# Designing a minibinder against a GntR family regulator

The target is a GntR family transcriptional regulator from Bacillota, possibly just one domain of the full protein.

Target sequence: MISLTPELDKQSEIPLYQQLFAYLKGQIELGMLHENDRLPSIRQLSVYLSVSKNTVESAYQQLLAEGYIQSRLRSGLYVMLLISLRGLRRKSRPDQKSS

The site includes the target's N-terminal segment from Met1 to Glu7, a helix bearing Tyr23, Leu24 and Gln27, and a loop from Gly31 to Pro40. Leu45, Tyr48 and Leu49 on another helix, and Val79 on a strand, also contribute.

The binder is a 79-residue helical miniprotein that begins without a reliable modelled pose on the target.

Starting sequence: SDDDDGERQFILFMRIMRAARMLRRAEDPEGRRLLRRAERRMERAVRRGASRREMRRLMRRVYRELKRELRRVRRRRAQ

Backbone model:
């Protein structure tokens, strides 16, 4: 379900940056934010959502680390075509045929 | 504006979120109704594979509706 009101709760045990990350990830996964959509600057988003720049930076870094967005030199951060990151970095050993 | 479609769409989405957040904080019943309607319209558009242009057009309409109601709420409270 699409949500237009991210519930960023300063009283929650969940850090604000994790809440923001989860929200933005969800919007990407739902298709509200398309491949090649450009993310606003850290300052712009901080102002729009009334959260610290550190919170936004941390959320953006997590989106980068998990492959939801990418940096393009001198151009900013862009939404990537979604590739699942769950467990894909760890490779099982290939099946070995022992005869 | 000279912006690409991607930047324009994200900024519009951010504006919608800000307006929606303010309406929810205001606890305005008409604002809540508008938000639920907007969310359903956007979800249906995504499910139907709406083009980027169609989605942006819908988002502009949603933003105008939310901002109009937010303006009405602000005027009521300033009086």
């Amino acid at each position: 379900m699409i949500s237009l009101t991210p519930e960023l709760d300063k009283q929650s045990e969940i850090p604000l940056y994790q809440q923001l990350f989860a929200y933005l990830k969800g919007q990407i996964e739902l298709g509200m934010l398309h491949e090649n959509d450009r993310l606003p600057s850290i300052r712009q988003l901080s102002v729009y959502l009334s959260v610290s720049k550190n919170t936004v930076e941390s959320a953006y870094q997590q989106l980068l680390a998990e492959g939801y967005i990418q940096s393009r030199l001198r151009s900013g951060l862009y939404v990537m075509l979604l590739i699942s990151l769950r467990g894909l970095r760890r490779k099982s050993r290939p099946d070995q045929k022992s005869s | 504006s000279d912006d690409d479609d991607g930047e324009r769409q994200f900024i519009l989405f951010m504006r919608i979120m800000r307006a929606a957040r303010m309406l929810r904080r205001a606890e305005d019943p008409e604002g809540r109704r508008l938000l639920r309607r907007a969310e359903r319209r956007m979800e249906r558009a995504v499910r139907r594979g709406a083009s980027r242009r169609e989605m942006r057009r819908l988002m502009r309409r949603v933003y105008r509706e939310l901002k109009r109601e937010l303006r009405r709420v602000r005027r009521r409270r300033a009086q």

Every structure and outcome here comes from computational prediction, not from an assay. Each mutant is made from the baseline, the best design so far, and compared with it. Mutations always refer to the binder, and target residues are labelled as such.

## p.Glu39Ile and p.Glu43Pro

This variant is predicted to bind the target worse, so the starting design remains the baseline. Both mutations remove a negative charge from the binder's second helix. Proline lacks a backbone NH and may disrupt that helix, but neither design docks reliably, so no contact explains the result.

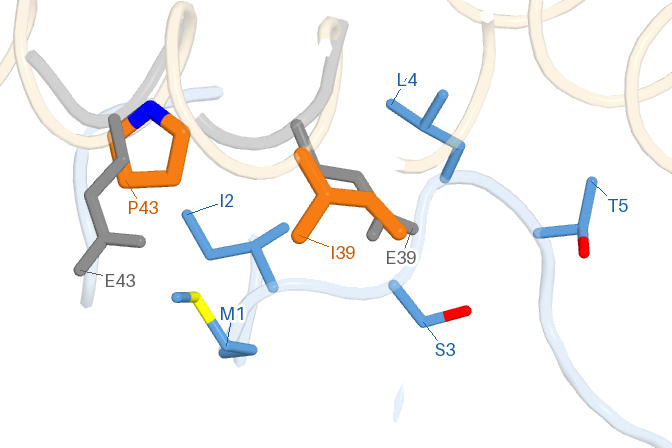
Binder mutations p.Glu39Ile and p.Glu43Pro with target Met1 to Thr5, showing old side chains in gray, new ones in orange and target residues in blue. Only one of the repeated predictions is pictured each time, with dashes for its possible hydrogen bonds; only those that persist from model to model count as bonds in the text.

## p.Met55Arg

With p.Met55Arg in place, predicted binding stays level. A hydrophobic residue in the third helix becomes positively charged, but the pose is uncertain both before and after. The baseline keeps methionine.

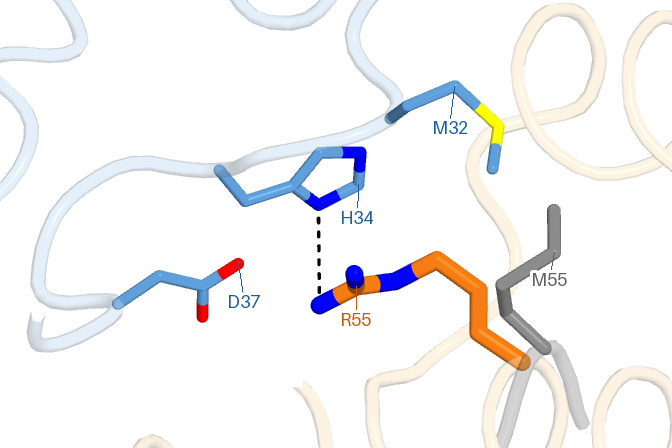
Binder mutation p.Met55Arg with target Met32, His34 and Asp37.

## p.Arg8Asn and p.Met42Leu

This variant probably binds better, according to the prediction, and becomes the baseline. A credible pose now appears. Leu42, in the second helix, rests against target Leu4 and Met32, a natural hydrophobic match. Asn8, in the loop before the first helix, only grazes target Asp37 and Arg38. Removing an arginine there might ease repulsion from target Arg38, but the two mutations cannot be credited separately.

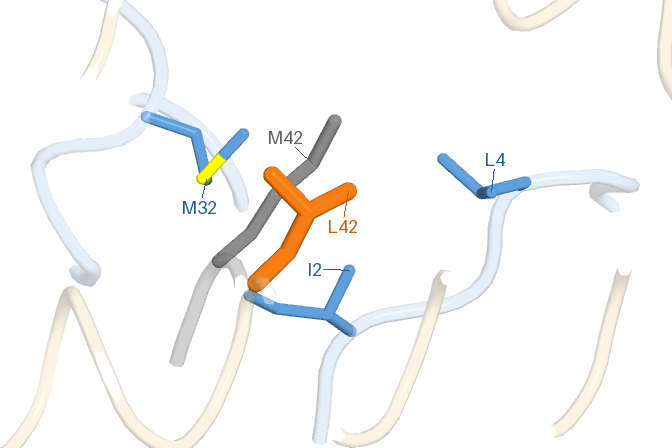
Binder mutation p.Met42Leu with target Ile2, Leu4 and Met32.

## p.Met14Ala and p.Arg18Pro

This pair is predicted to bind far more tightly than the baseline, and both mutations are carried forward. In the first helix, Met14 lies against target Pro40, Leu45 and Tyr48, whereas Ala14 keeps only the tyrosine contact. Pro18 meets that same tyrosine, as Arg18 does before it.

Farther along the helix, Ala20 and Arg21 gain contact with target Thr5, while Arg24 leaves that residue and hydrogen-bonds to target Ser3. Smaller side chains, or a bend introduced by proline, may let the helix settle better, though either mutation could be responsible.

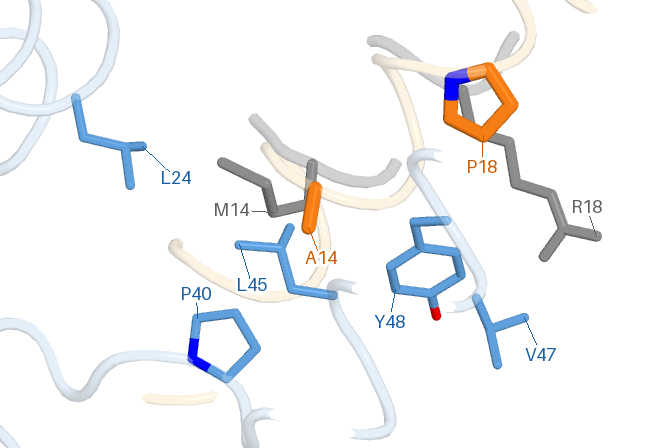
Binder mutations p.Met14Ala and p.Arg18Pro with target Leu24, Pro40, Leu45, Val47 and Tyr48.

## p.Arg24Met and p.Leu42Phe

Together, these mutations sharply lower predicted affinity and are discarded. The binder no longer has a dependable pose. Methionine cannot reproduce Arg24's salt bridge to target Glu7 or its hydrogen bond to target Ser3, and phenylalanine adds bulk where Leu42 meets target Leu4 and Met32. This mutant alone cannot divide the loss between them.

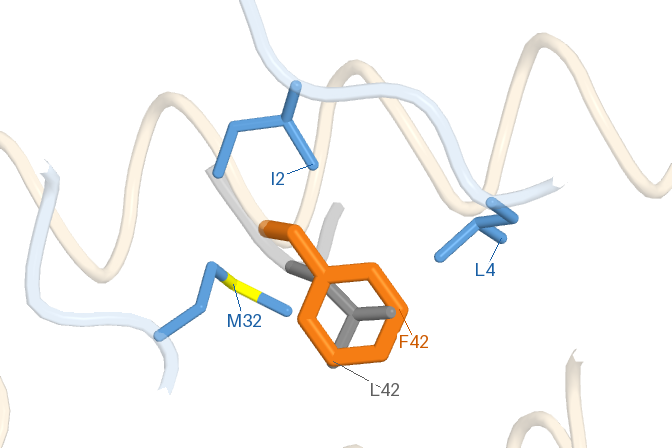
Binder mutation p.Leu42Phe with target Ile2, Leu4 and Met32.

## p.Ala14Ile

The p.Ala14Ile variant is predicted to bind worse, so alanine stays. Isoleucine keeps the contact with target Tyr48 and adds target Pro40, but Arg21 loses touch with target Thr5. A larger side chain here may prop the helix away from the surface, which would also fit the earlier gain when methionine is replaced. An added local contact can come at a cost elsewhere.

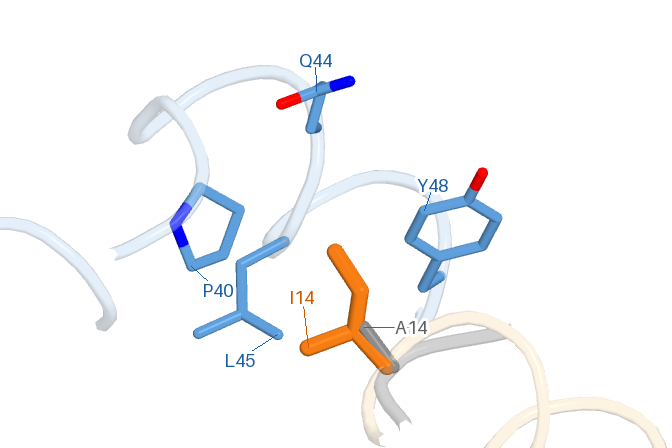
Binder mutation p.Ala14Ile with target Pro40, Gln44, Leu45 and Tyr48.

## p.Arg15Phe

With p.Arg15Phe in place, computed binding holds level, and the baseline is unchanged. Arg15, in the first helix, only brushes target Tyr48, and the new ring finds no consistent partner. The pose does move: Phe10 gives up target Leu33, Leu39 and Pro40, while Phe13 picks up target Leu24 and Leu39, and Gln9 reaches target Asp37. These exchanges may roughly cancel.

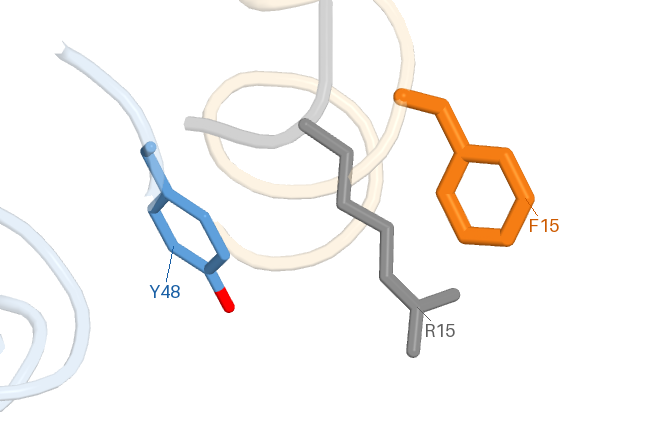
Binder mutation p.Arg15Phe with target Tyr48.

## p.Leu42Met

The p.Leu42Met variant probably binds about equally, by prediction, and leucine is retained. Restoring the original methionine preserves contact with target Leu4 and Met32, so either aliphatic side chain seems to suit this spot. That hints that position 8 drives the earlier paired gain, although the binder has changed since then.

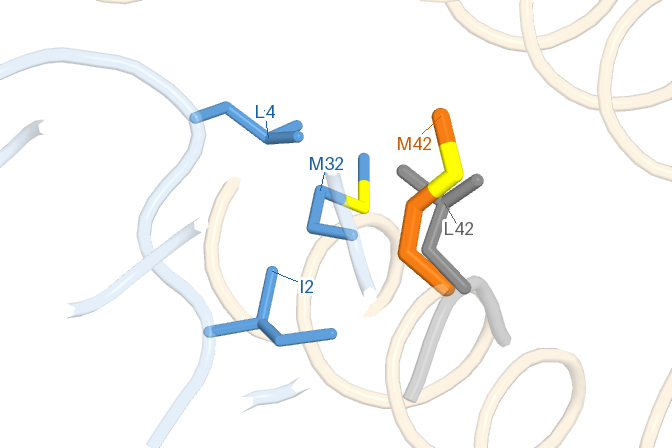
Binder mutation p.Leu42Met with target Ile2, Leu4 and Met32.

## p.Leu42Phe

On its own, p.Leu42Phe is predicted to bind more loosely than the baseline and is dropped. The ring reaches target Ile2 as well as Leu4 and Met32. However, Leu35 loses contact with target Leu4, and Arg24 loses its hydrogen bond to target Ser3. The rigid ring may displace the target's N-terminal segment where leucine and methionine do not. The milder loss here suggests that p.Arg24Met adds to the damage in the double mutant.

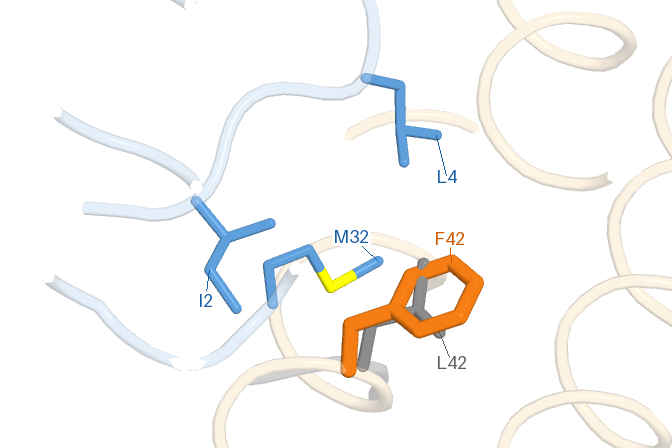
Binder mutation p.Leu42Phe with target Ile2, Leu4 and Met32.

## p.Asn8Ser

Here is what p.Asn8Ser does: it raises predicted affinity, giving a new baseline. Asn8 has no persistent contact in the preceding design, whereas Ser8 sits against target Asp37 and Arg38 and hydrogen-bonds to the Arg38 backbone. A short polar side chain plausibly lets the two loops approach closely.

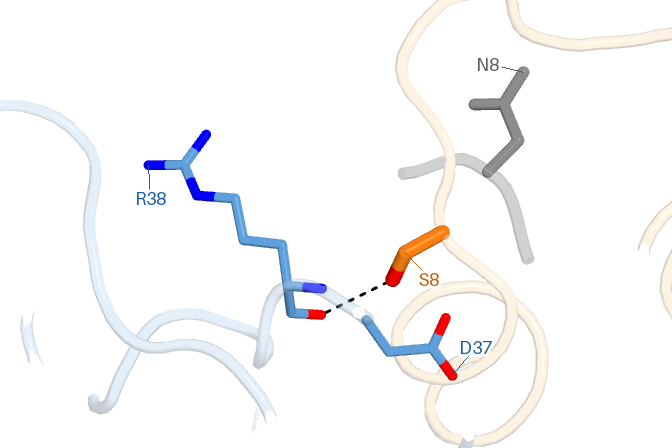
Binder mutation p.Asn8Ser with target Asp37 and Arg38, the old binder superimposed on the new pose.

## p.Ser8Asn and p.Gln9Glu

This variant is predicted to bind worse, and neither mutation is kept. Asn8 makes the same contacts as serine this time, so the backbone bond alone cannot explain serine's earlier advantage. At the start of the first helix, Gln9 hydrogen-bonds to the backbone of target Met32, while Glu9 bonds to target His34 and brings a negative charge close to target Asp37. Arg52 also loses contact with target His34, though Phe10 gains target Arg38. Charge repulsion and the return to asparagine may both contribute.

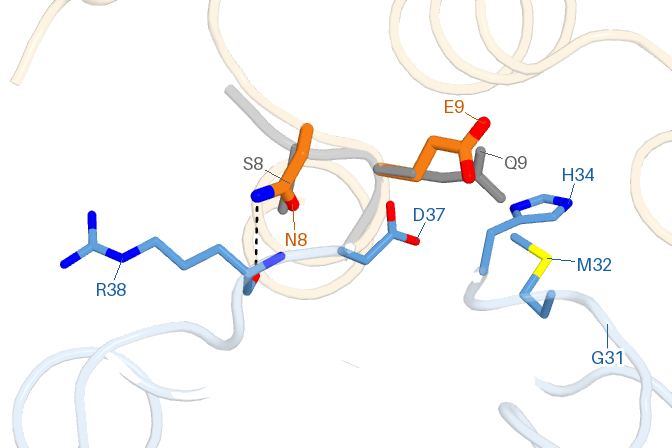
Binder mutations p.Gln9Glu and p.Ser8Asn with target Gly31, Met32, His34, Asp37 and Arg38.

## p.Gln9Asn and p.Arg21Gln

With these mutations in place, predicted binding rises, and both join the baseline. Asn9 gives up the bond to the target Met32 backbone and only skims target Asp37. Gln21 exchanges arginine's packing against target Thr5 for glancing contacts with target Thr5, Tyr48 and Leu49. Arg15 now lies against target Tyr48, but Arg24 loses a hydrogen bond to the target Thr5 backbone. These contacts do not readily explain the gain.

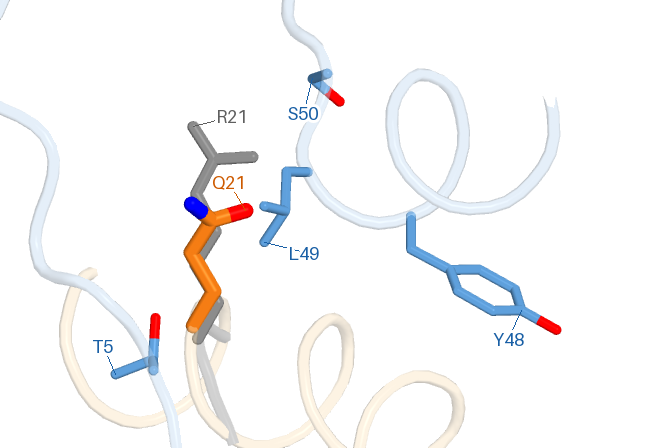
Binder mutation p.Arg21Gln with target Thr5, Tyr48, Leu49 and Ser50.

## p.Phe10Leu and p.Arg52Ile

This variant probably binds far worse, the prediction says, and is set aside. No trustworthy pose remains. In the baseline, Phe10 on the first helix nestles among target Leu24, Leu33, Asp37, Leu39, Pro40 and Val79, a mostly hydrophobic pocket that leucine may underfill. Arg52, on the third helix, forms a salt bridge with target Asp37 that isoleucine cannot make. Either loss, or both, could undo the complex.

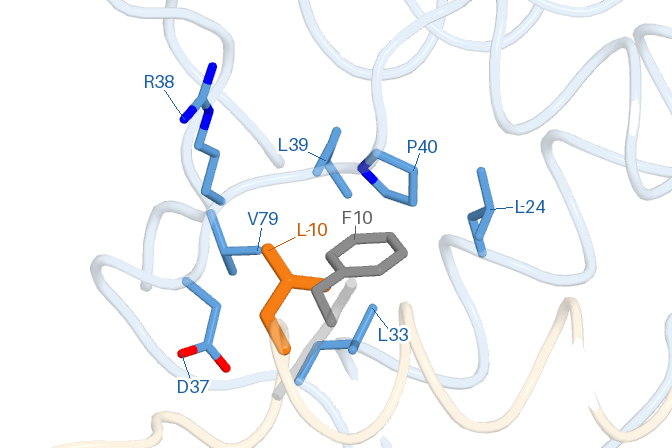
Binder mutation p.Phe10Leu with target Leu24, Leu33, Asp37, Arg38, Leu39, Pro40 and Val79.

## p.Ser8Ala

The p.Ser8Ala mutant is expected to bind more loosely than the baseline, which keeps serine. Without the hydroxyl, the hydrogen bond to the target Arg38 backbone disappears, along with steady contact at this position. Ile11 also loses target Pro40, and Arg15 loses target Tyr48. Small size alone therefore seems insufficient: position 8 appears to need a group that is both compact and polar.

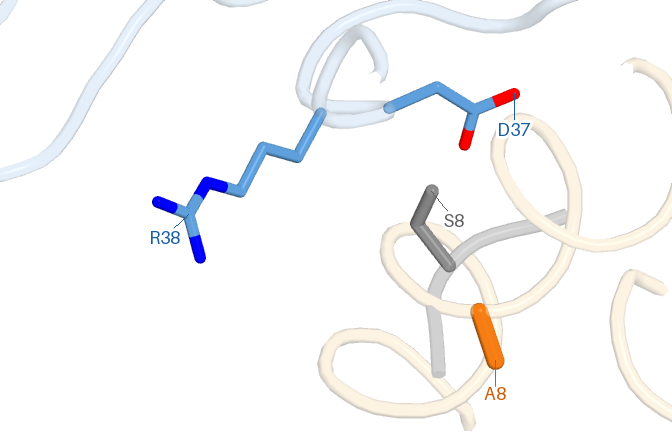
Binder mutation p.Ser8Ala with target Asp37 and Arg38.

## p.Phe13His

Swapping in p.Phe13His leaves predicted affinity essentially unchanged, so phenylalanine stays. Phe13 lies against target Leu4, Tyr23, Gln27, Met32 and Leu33. Histidine keeps most of that packing and hydrogen-bonds to target Tyr23 and the Leu4 backbone. Met17 and Gln21 also gain contacts with the target's N-terminal segment, while Phe10 loses target Asp37. The new bonds may simply repay the cost of burying a more polar ring.

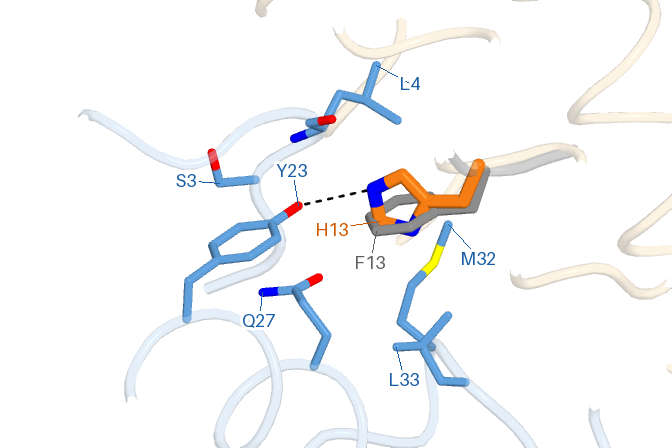
Binder mutation p.Phe13His with target Ser3, Leu4, Tyr23, Gln27, Met32 and Leu33.

## p.Ile11Glu

The p.Ile11Glu variant is predicted to bind better and becomes the baseline. Ile11, in the first helix, touches only target Pro40. Glutamate keeps that contact and also reaches target Arg38, forming a salt bridge. The charge pairing likely outweighs two lost contacts, Phe10 with target Asp37 and Ile16 with target Leu4.

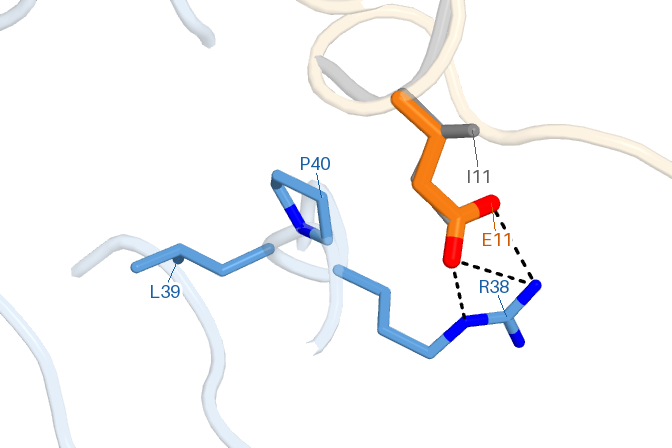
Binder mutation p.Ile11Glu with target Arg38, Leu39 and Pro40.

## The final design

This last baseline is the best design overall, with a confidently modelled interface and far better predicted binding than the start. It carries p.Arg8Ser, p.Gln9Asn, p.Ile11Glu, p.Met14Ala, p.Arg18Pro, p.Arg21Gln and p.Met42Leu.

Final sequence: SDDDDGESNFELFARIMPAAQMLRRAEDPEGRRLLRRAERRLERAVRRGASRREMRRLMRRVYRELKRELRRVRRRRAQ

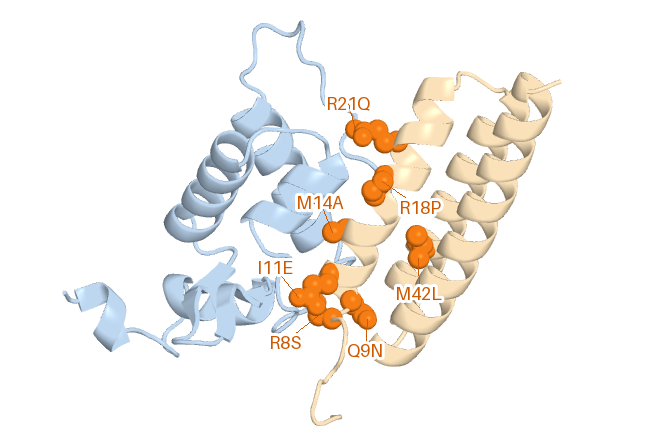
The final complex, with the target in pale blue, the binder in pale orange and side chains that differ from the start as orange spheres.

## What this target wants from a binder

The predictions favor a hydrophobic center built on the binder's first helix. Phe10 occupies the pocket around target Leu24, Leu33 and Leu39, and a ring at position 13, phenylalanine or histidine, meets target Tyr23 and Met32. Beside target Tyr48, alanine is preferred to isoleucine at position 14, with Pro18 nearby. From the second helix, leucine or methionine at position 42 covers target Leu4 and Met32.

Around that center, the models favor matched polar groups: Ser8 for the target Arg38 backbone, Glu11 for its side chain, Arg24 for target Glu7 and Arg52 for target Asp37. The evidence for both binder arginines, for Phe10 and for Pro18 comes from contacts and paired mutations, so their individual worth is less certain.

The predictions argue against bulk at position 14, phenylalanine at 42 and losing the hydroxyl at 8. More tentatively, they discourage a negative charge at position 9, next to target Asp37.